Student: What chemical problem does this site on dihydroneopterin aldolase from a Thermoplasmatota archaeon pose?

The target sequence is: MEKKKTESDKTSKKMKEGEKYFDCTDKERISFELGIKLGALFHQFIGTPVSSKNLKMLEDSIEKTTESQAFVKSAEVKINAPRSVEENEVGPFRYTTLTEEMIEAEVVVRYKNLKAVGKMEYIDEMSYPLMYIESIEKI

The starting minibinder, 82 residues long, is: GIEEGFEELLRLAKENPDEFRKKLDDFAASLEYYDLDIQNMIMQDLVIKLGTFAVYAEMDGNPEGAESLYELAEEAYRKAPN

Structure prediction before any mutation:
């Protein structure tokens, strides 16, 4: 808690210097920031090899990386690996390459008095890895 | 600089784990002058790449090398700012 507060203070100084460049509403700003964070999370890890042994560490590393970014209050990541990977089955199918179908995420950002929750998930009926704003609310 | 130190760590992870551990401490110390978000990005990227090396080592039929690399990934994770 205290260390994250100090981290946020340093990042906030750089972000405050950049405020003069933004000509938008606070709601537009927090939506933009959430979109950038979701996009970065989504694209960083496609193609990474996955086994039962690195799965949790990979989730944790993605979460920590995302949570250290400006305005981010929390990130939760779940990699939905094939059963053969999760169960460490014998043979070549105990490994996989991370694809867009496998990543679920929730990212919470805060900007001034606004809080936004963003989600990432593969929607089967769309055959598409949808990133979206679940909610924006005043706090 | 930082990029050269990072690449050296990646080579040492495969070739000389004991030297990797020594250089990891020096590398982490060298990052302390940067903002914590930058420190975390670099260190978590290292963790992820070491895990990748471990999976590849298992795929190549080297379970002892893989276990060493998983262990180094965990050590790097613990070294990262929290």
């Amino acid at each position: 808690m205290e260390k994250k507060k100090t981290e946020s203070d340093k990042t906030s100084k750089k972000m405050k210097e950049g405020e003069k460049y933004f000509d938008c509403t606070d709601k537009e700003r927090i939506s933009f920031e959430l979109g950038i964070k979701l996009g970065a999370l989504f694209h960083q890890f496609i193609g990474t090899p996955v086994s039962s042994k690195n799965l949790k560490m990979l989730e944790d590393s993605i979460e920590k990386t995302t949570e250290s970014q400006a305005f981010v209050k929390s990130a939760e990541v779940k990699i939905n690996a094939p059963r053969s990977v999760e169960e460490n089955e014998v043979g070549p199918f105990r490994y996989t390459t991370l694809t867009e179908e496998m990543i679920e995420a929730e990212v919470v950002v805060r900007y001034k008095n606004l809080k936004a929750v963003g989600k990432m998930e593969y929607i089967d009926e769309m055959s598409y890895p949808l990133m979206y704003i679940e909610s924006i609310e005043k706090i | 600089g930082i990029e050269e130190g990072f690449e050296e760590l990646l080579r040492l992870a495969k070739e000389n784990p004991d030297e990797f551990r020594k250089k990891l401490d020096d590398f982490a110390a060298s990052l302390e002058y940067y903002d914590l978000d930058i420190q975390n990005m670099i260190m978590q990227d290292l963790v992820i790449k070491l895990g990748t090396f471990a999976v590849y080592a298992e795929m190549d039929g080297n379970p002892e090398g893989a276990e060493s690399l998983y262990e180094l990934a965990e050590e790097a994770y613990r070294k990262a700012p929290n």

Tutor: The site mixes greasy side chains with serines and charged residues, so a binder must cover nonpolar surface without stranding polar groups. Every structure and outcome here is a computed prediction, with no binding measurements behind it.

Student: Binder Thr52, in helix 3, rests against target Pro49. Should T52S count as a predicted gain in binding?

Tutor: Yes, it is predicted to gain, and this candidate becomes the current lead. Ser52 still touches Pro49, while binder Asn40 loses target Ser68. Dropping a methyl group may ease a close fit.

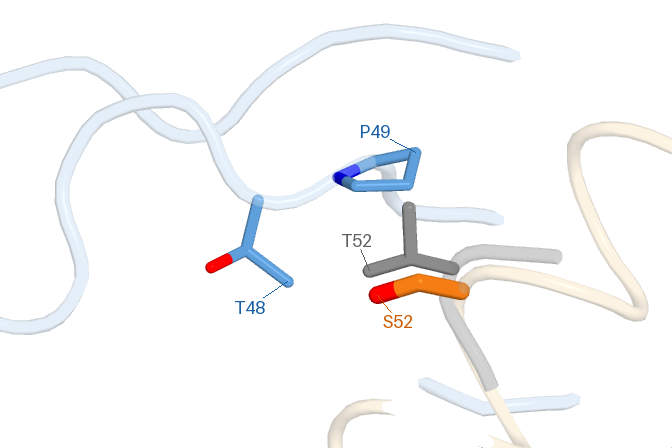
T52S beside target Thr48 and Pro49, with the old side chain gray, the new one orange and target residues blue. Each close-up shows one of several predicted models, with close polar atoms joined by dashes; the discussion ignores those that don't recur across predictions.

Student: Binder Tyr77, in helix 4, lies against target Met57 and Asp60. Is modelled binding tighter or looser after Y77L?

Tutor: Looser, in the model. Leucine only grazes those residues and target Ser61. Despite contacts gained elsewhere, the ring's broad surface is probably missed.

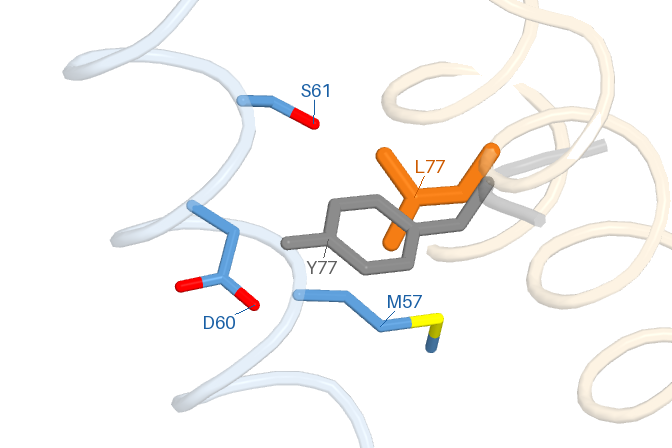
Y77L with target Met57, Asp60 and Ser61.

Student: Binder Glu58, in helix 3, forms a salt bridge with target Lys53 and touches target Tyr95. Would E58T outcompete the current lead?

Tutor: No, it is predicted to lose by a wide margin. Thr58 keeps no stable target contact, plausibly because it is shorter and uncharged.

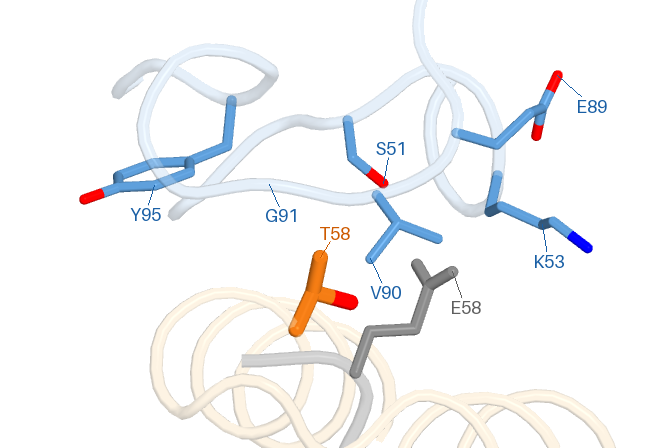
E58T with target Ser51, Lys53 and Tyr95.

Student: Back at binder Tyr77, against target Met57 and Asp60, how does Y77F alter recognition?

Tutor: Predicted recognition is essentially unchanged, so tyrosine stays. Phe77 meets target Asp60 and Lys64. Set beside leucine, this suggests that the aromatic ring matters more than its hydroxyl.

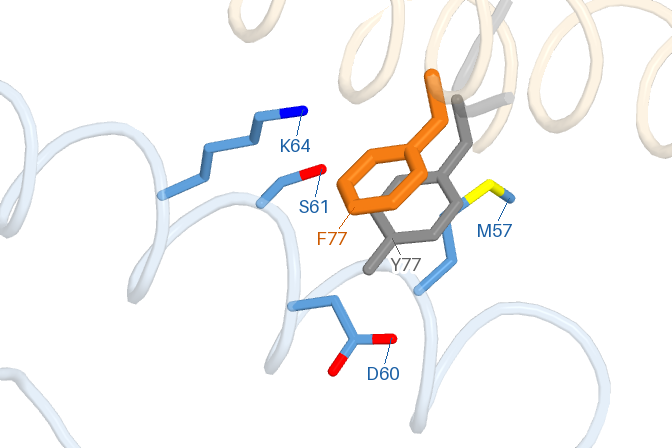
Y77F with target Met57, Asp60 and Lys64.

Student: Binder Tyr56, in helix 3, leans on target Pro49. Is Y56E expected to gain binding?

Tutor: No, it loses predicted binding. Glutamate hardly reaches Pro49, and a charged group is probably a poor substitute for an aromatic face against proline's nonpolar ring.

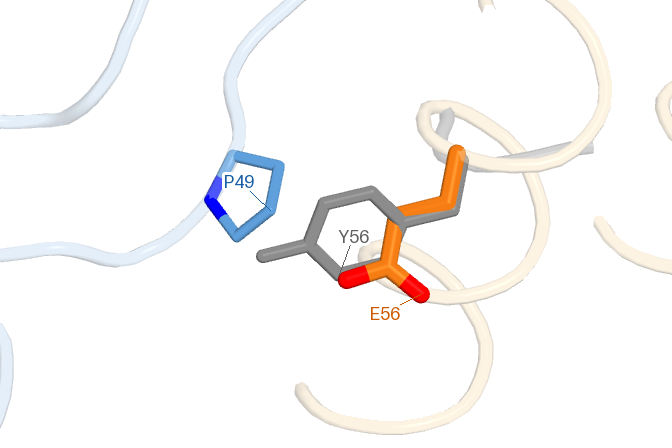
Y56E with target Pro49.

Student: Binder Ser52 also touches target Pro49. Should we expect tighter or looser binding after S52I?

Tutor: Much looser, by prediction. Ile52 touches target Thr48 as well as Pro49, and polar contacts appear elsewhere, but binder Ile48, Val55 and Glu58 lose their respective links to target Phe45, Ser51 and Lys53. With serine ahead of threonine too, bulk here seems to displace the helix.

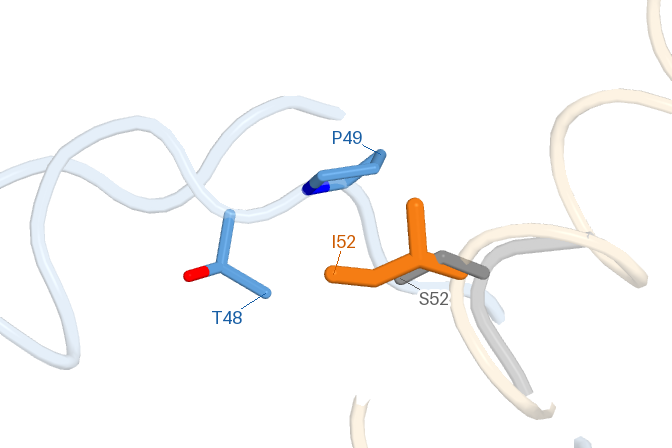
S52I with target Thr48 and Pro49.

Student: Binder Ala73, in helix 4, sits against target Met57. Would A73K beat the current lead to the target?

Tutor: No, it is predicted to fall far behind. The model cannot place this candidate reliably, so its contacts are unknown. A long, charged lysine may not fit where a methyl group meets methionine.

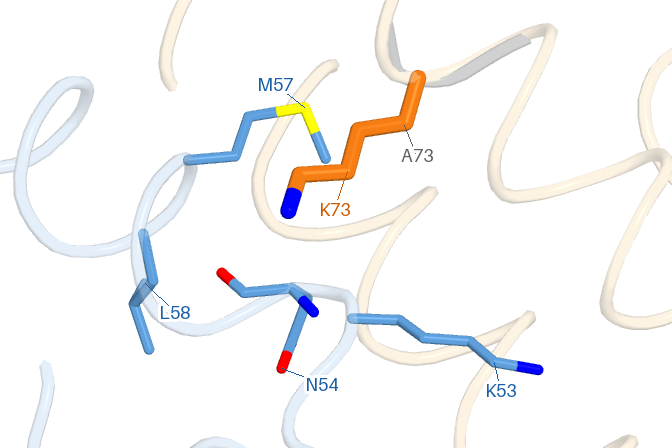
A73K laid onto the earlier design's pose, with target Lys53, Asn54, Met57 and Leu58.

Student: Binder Met59, in helix 3, contacts target Tyr95. What does M59L do to recognition?

Tutor: Predicted recognition worsens. Leu59 still contacts Tyr95, though binder Val55 loses target Ser51. The contacts explain little; perhaps flexible methionine fits the ring better than branched leucine.

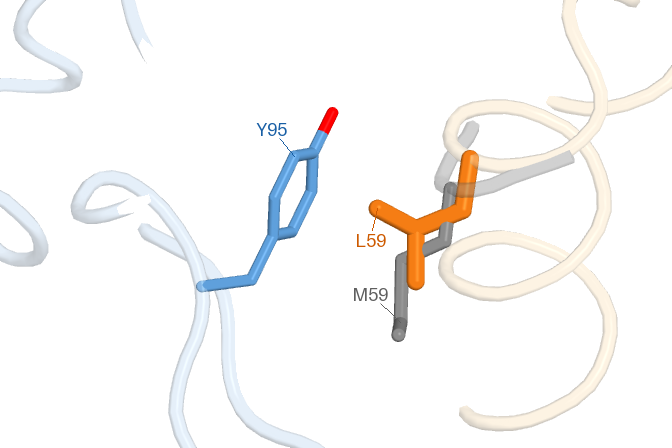
M59L with target Tyr95.

Student: Does E58V, replacing the binder glutamate that meets target Lys53 and Tyr95, bring a predicted gain?

Tutor: No, a large predicted loss, with no dependable binding arrangement. Valine resembles threonine in shape and likewise cannot form a salt bridge, which may explain both outcomes.

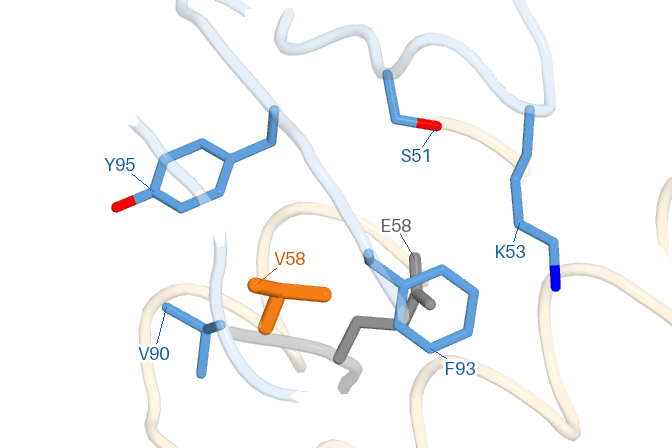
E58V with target Lys53, Phe93 and Tyr95.

Student: Binder Val55, in helix 3, nestles among target Pro49, Val50, Ser51 and Tyr95. Is V55A modelled as tighter or looser?

Tutor: Far looser in the prediction, and the binder's placement becomes uncertain. Trimming valine to alanine probably leaves a gap in the nonpolar packing.

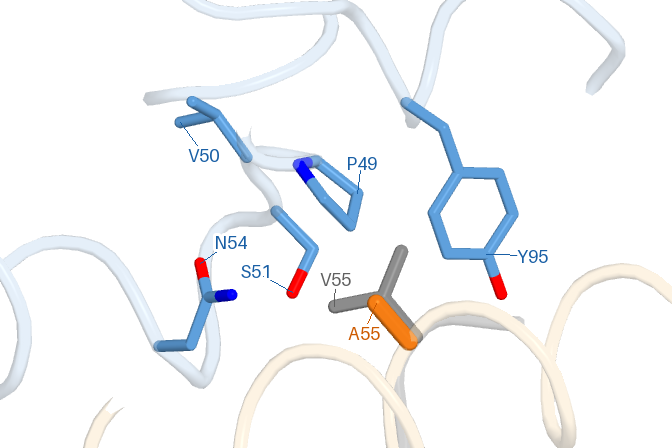
V55A with target Pro49, Val50, Ser51 and Tyr95.

Student: E58A puts a small binder side chain where glutamate reaches target Lys53 and Tyr95. Would it outcompete the current lead?

Tutor: No, it is expected to lose heavily, and no trustworthy pose emerges. Alanine is unbranched, so branching alone is unlikely to explain the threonine and valine results.

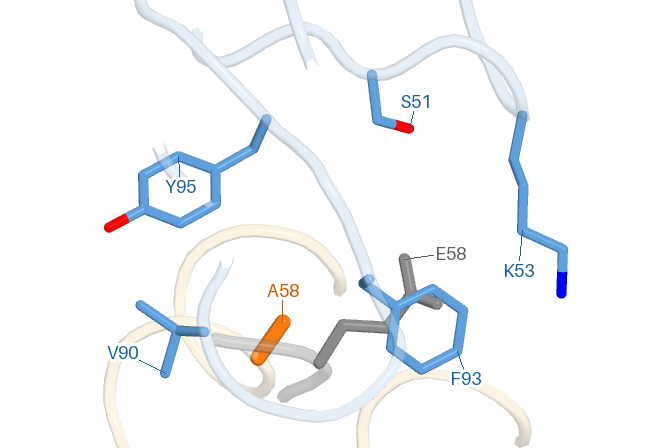
E58A with target Lys53, Phe93 and Tyr95.

Student: Binder Tyr70, in helix 4, hydrogen-bonds to target Ser51 and lies along target Lys53. How does Y70D affect recognition?

Tutor: Modelled recognition worsens sharply. Asp70 lacks the hydrogen bond and merely brushes Lys53. An acid near lysine sounds attractive, but aspartate probably lacks the reach and surface that tyrosine supplies.

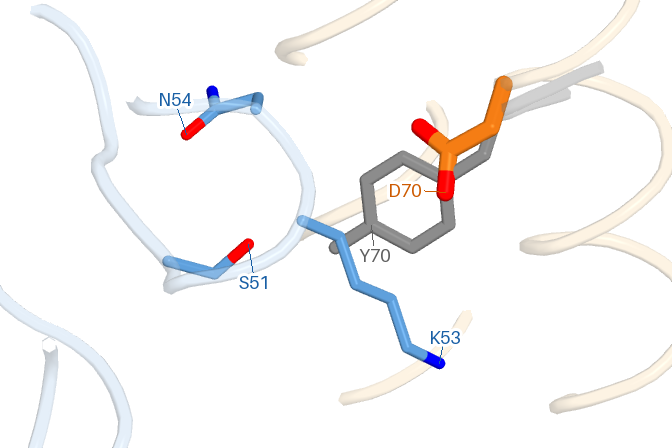
Y70D with target Ser51, Lys53 and Asn54.

Student: Binder Gln39, in helix 3, has no lasting target contact. Should Q39E be considered a predicted gain?

Tutor: No, predicted binding is about level, so glutamine stays. Glu39 forms a salt bridge with target Lys4, as binder Glu67 does with target Lys53. The cost of drawing charges away from water may offset their attraction.

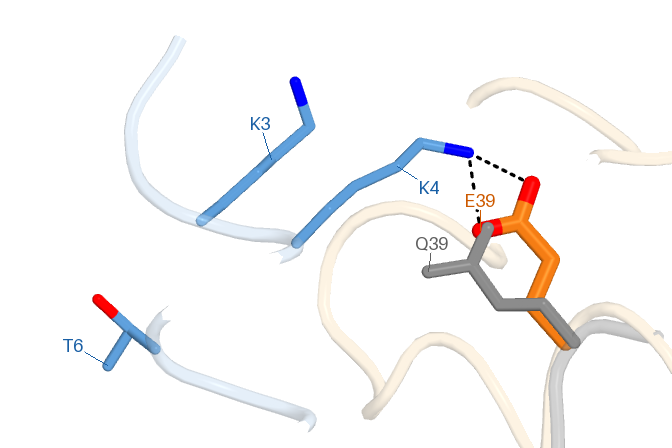
Q39E with target Lys3, Lys4 and Thr6.

Student: E58H offers target Lys53 and Tyr95 a ring in place of the binder's glutamate. Is the prediction tighter or looser?

Tutor: Predicted binding is much looser, with no convincing placement. Histidine is sizeable and polar yet fares poorly like threonine, valine and alanine, which points to a need for glutamate's negative charge and reach.

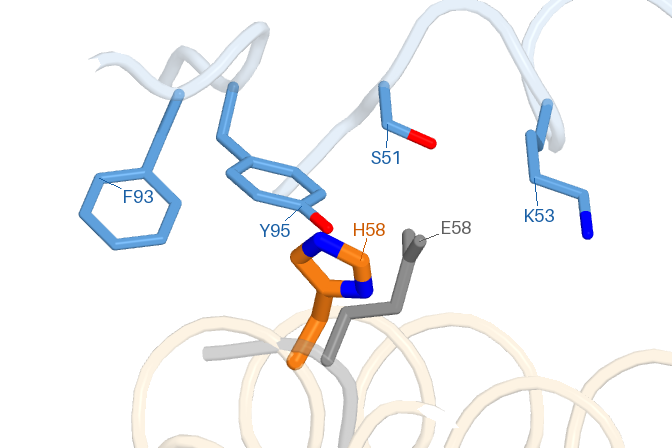
E58H with target Lys53, Phe93 and Tyr95.

Student: Would Y70Q, replacing the binder tyrosine beside target Ser51 and Lys53, win against the current lead?

Tutor: No, the prediction puts it far behind. Gln70 touches Lys53 and hydrogen-bonds to its backbone, but the bond to Ser51 disappears. Binder Val55 also loses Ser51, and binder Glu58 its bridge to Lys53. As with aspartate, polarity apparently cannot substitute for tyrosine's ring and hydroxyl.

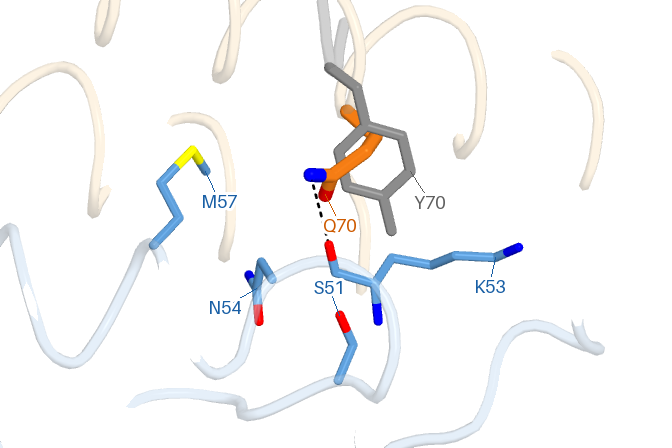
Y70Q with target Ser51, Lys53, Asn54 and Met57.

Student: Binder Tyr34 sits in a loop without a regular target partner. How does Y34W change recognition?

Tutor: Predicted recognition stays about the same, and the replacement is not kept. Tryptophan finds no stable contact either, so this position probably lies outside the working interface.

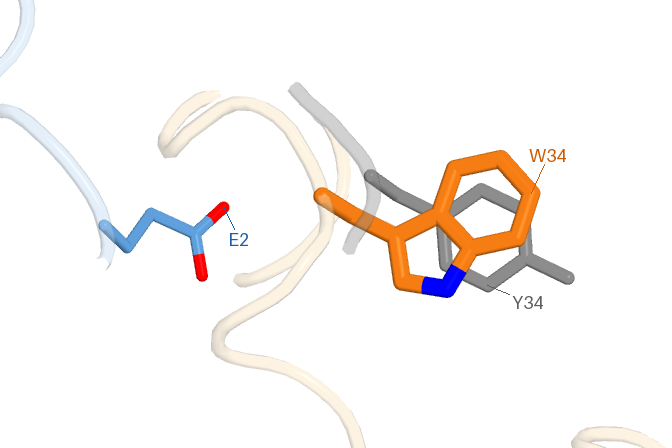
Y34W with target Glu2.

Student: Binder Gln44, in helix 3, hydrogen-bonds to target Ser61 and presses against it and target Lys64. Is Q44H a predicted gain?

Tutor: Yes, it gains predicted binding and becomes the current lead. His44 keeps the same contacts. Elsewhere, binder Glu58 and Glu67 gain salt bridges to target Arg94 and Lys53 respectively, and binder Tyr77 hydrogen-bonds to target Asp60, while binder Val55 loses target Ser51. The stiffer ring may seat the binder in a way that favors these polar pairings.

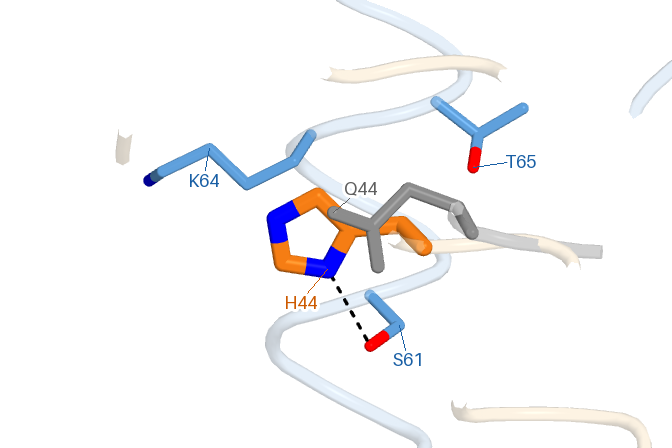
Q44H with target Ser61, Lys64 and Thr65.

Student: The binder's Glu7, in helix 1, makes no persistent target contact. Is E7Q computed to bind tighter or looser?

Tutor: Neither, really, in the prediction, so glutamate stays. Gln7 also lies away from the target, where removing a charge probably matters little.

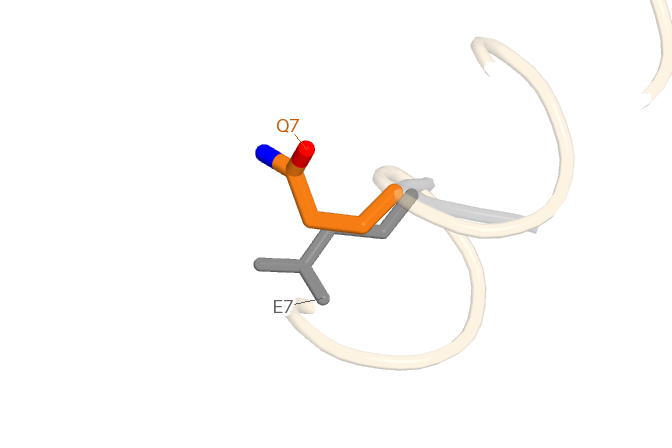
E7Q on the binder, with no target residue close enough to draw.

Student: Which candidate is best overall?

Tutor: The one carrying T52S and Q44H. It is predicted to be far better than the start, and its interface is modelled with confidence.

Its sequence is: GIEEGFEELLRLAKENPDEFRKKLDDFAASLEYYDLDIQNMIMHDLVIKLGSFAVYAEMDGNPEGAESLYELAEEAYRKAPN

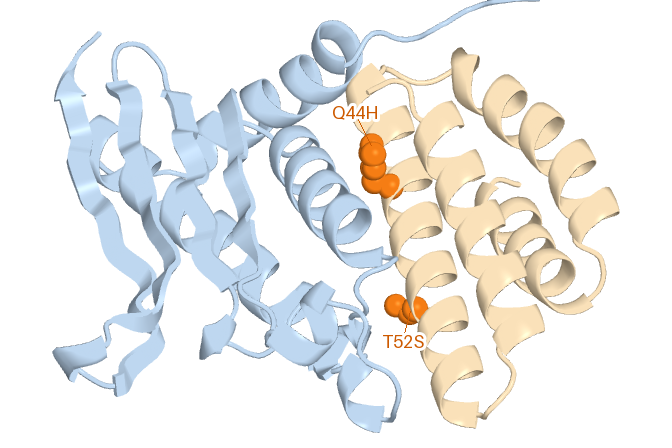
The whole final complex, with the target pale blue, the binder pale orange and the side chains changed by T52S and Q44H as orange spheres.

Student: So what does this target want from a binder?

Tutor: The predictions favor closely fitted packing from helices 3 and 4. Around target Pro49 and Tyr95, that means a small serine at binder position 52, valine at 55, tyrosine at 56 and methionine at 59. Near target Met57 and Asp60, they favor alanine at binder position 73 and an aromatic ring at 77. Binder Val47 and Ile48 add nonpolar contact, though no replacement tests them.

For polar interactions, they favor binder Glu58 within reach of target Lys53 or Arg94, its partner in the final model, along with binder Tyr70 bonding to target Ser51 and binder His44 to target Ser61.

They disfavor bulk at binder position 52, lysine at 73, shrinking 55, leucine at 59, removing the acid at 58, and giving up the rings at 56, 70 or 77. An added peripheral salt bridge or a change away from the interface brings no clear predicted benefit.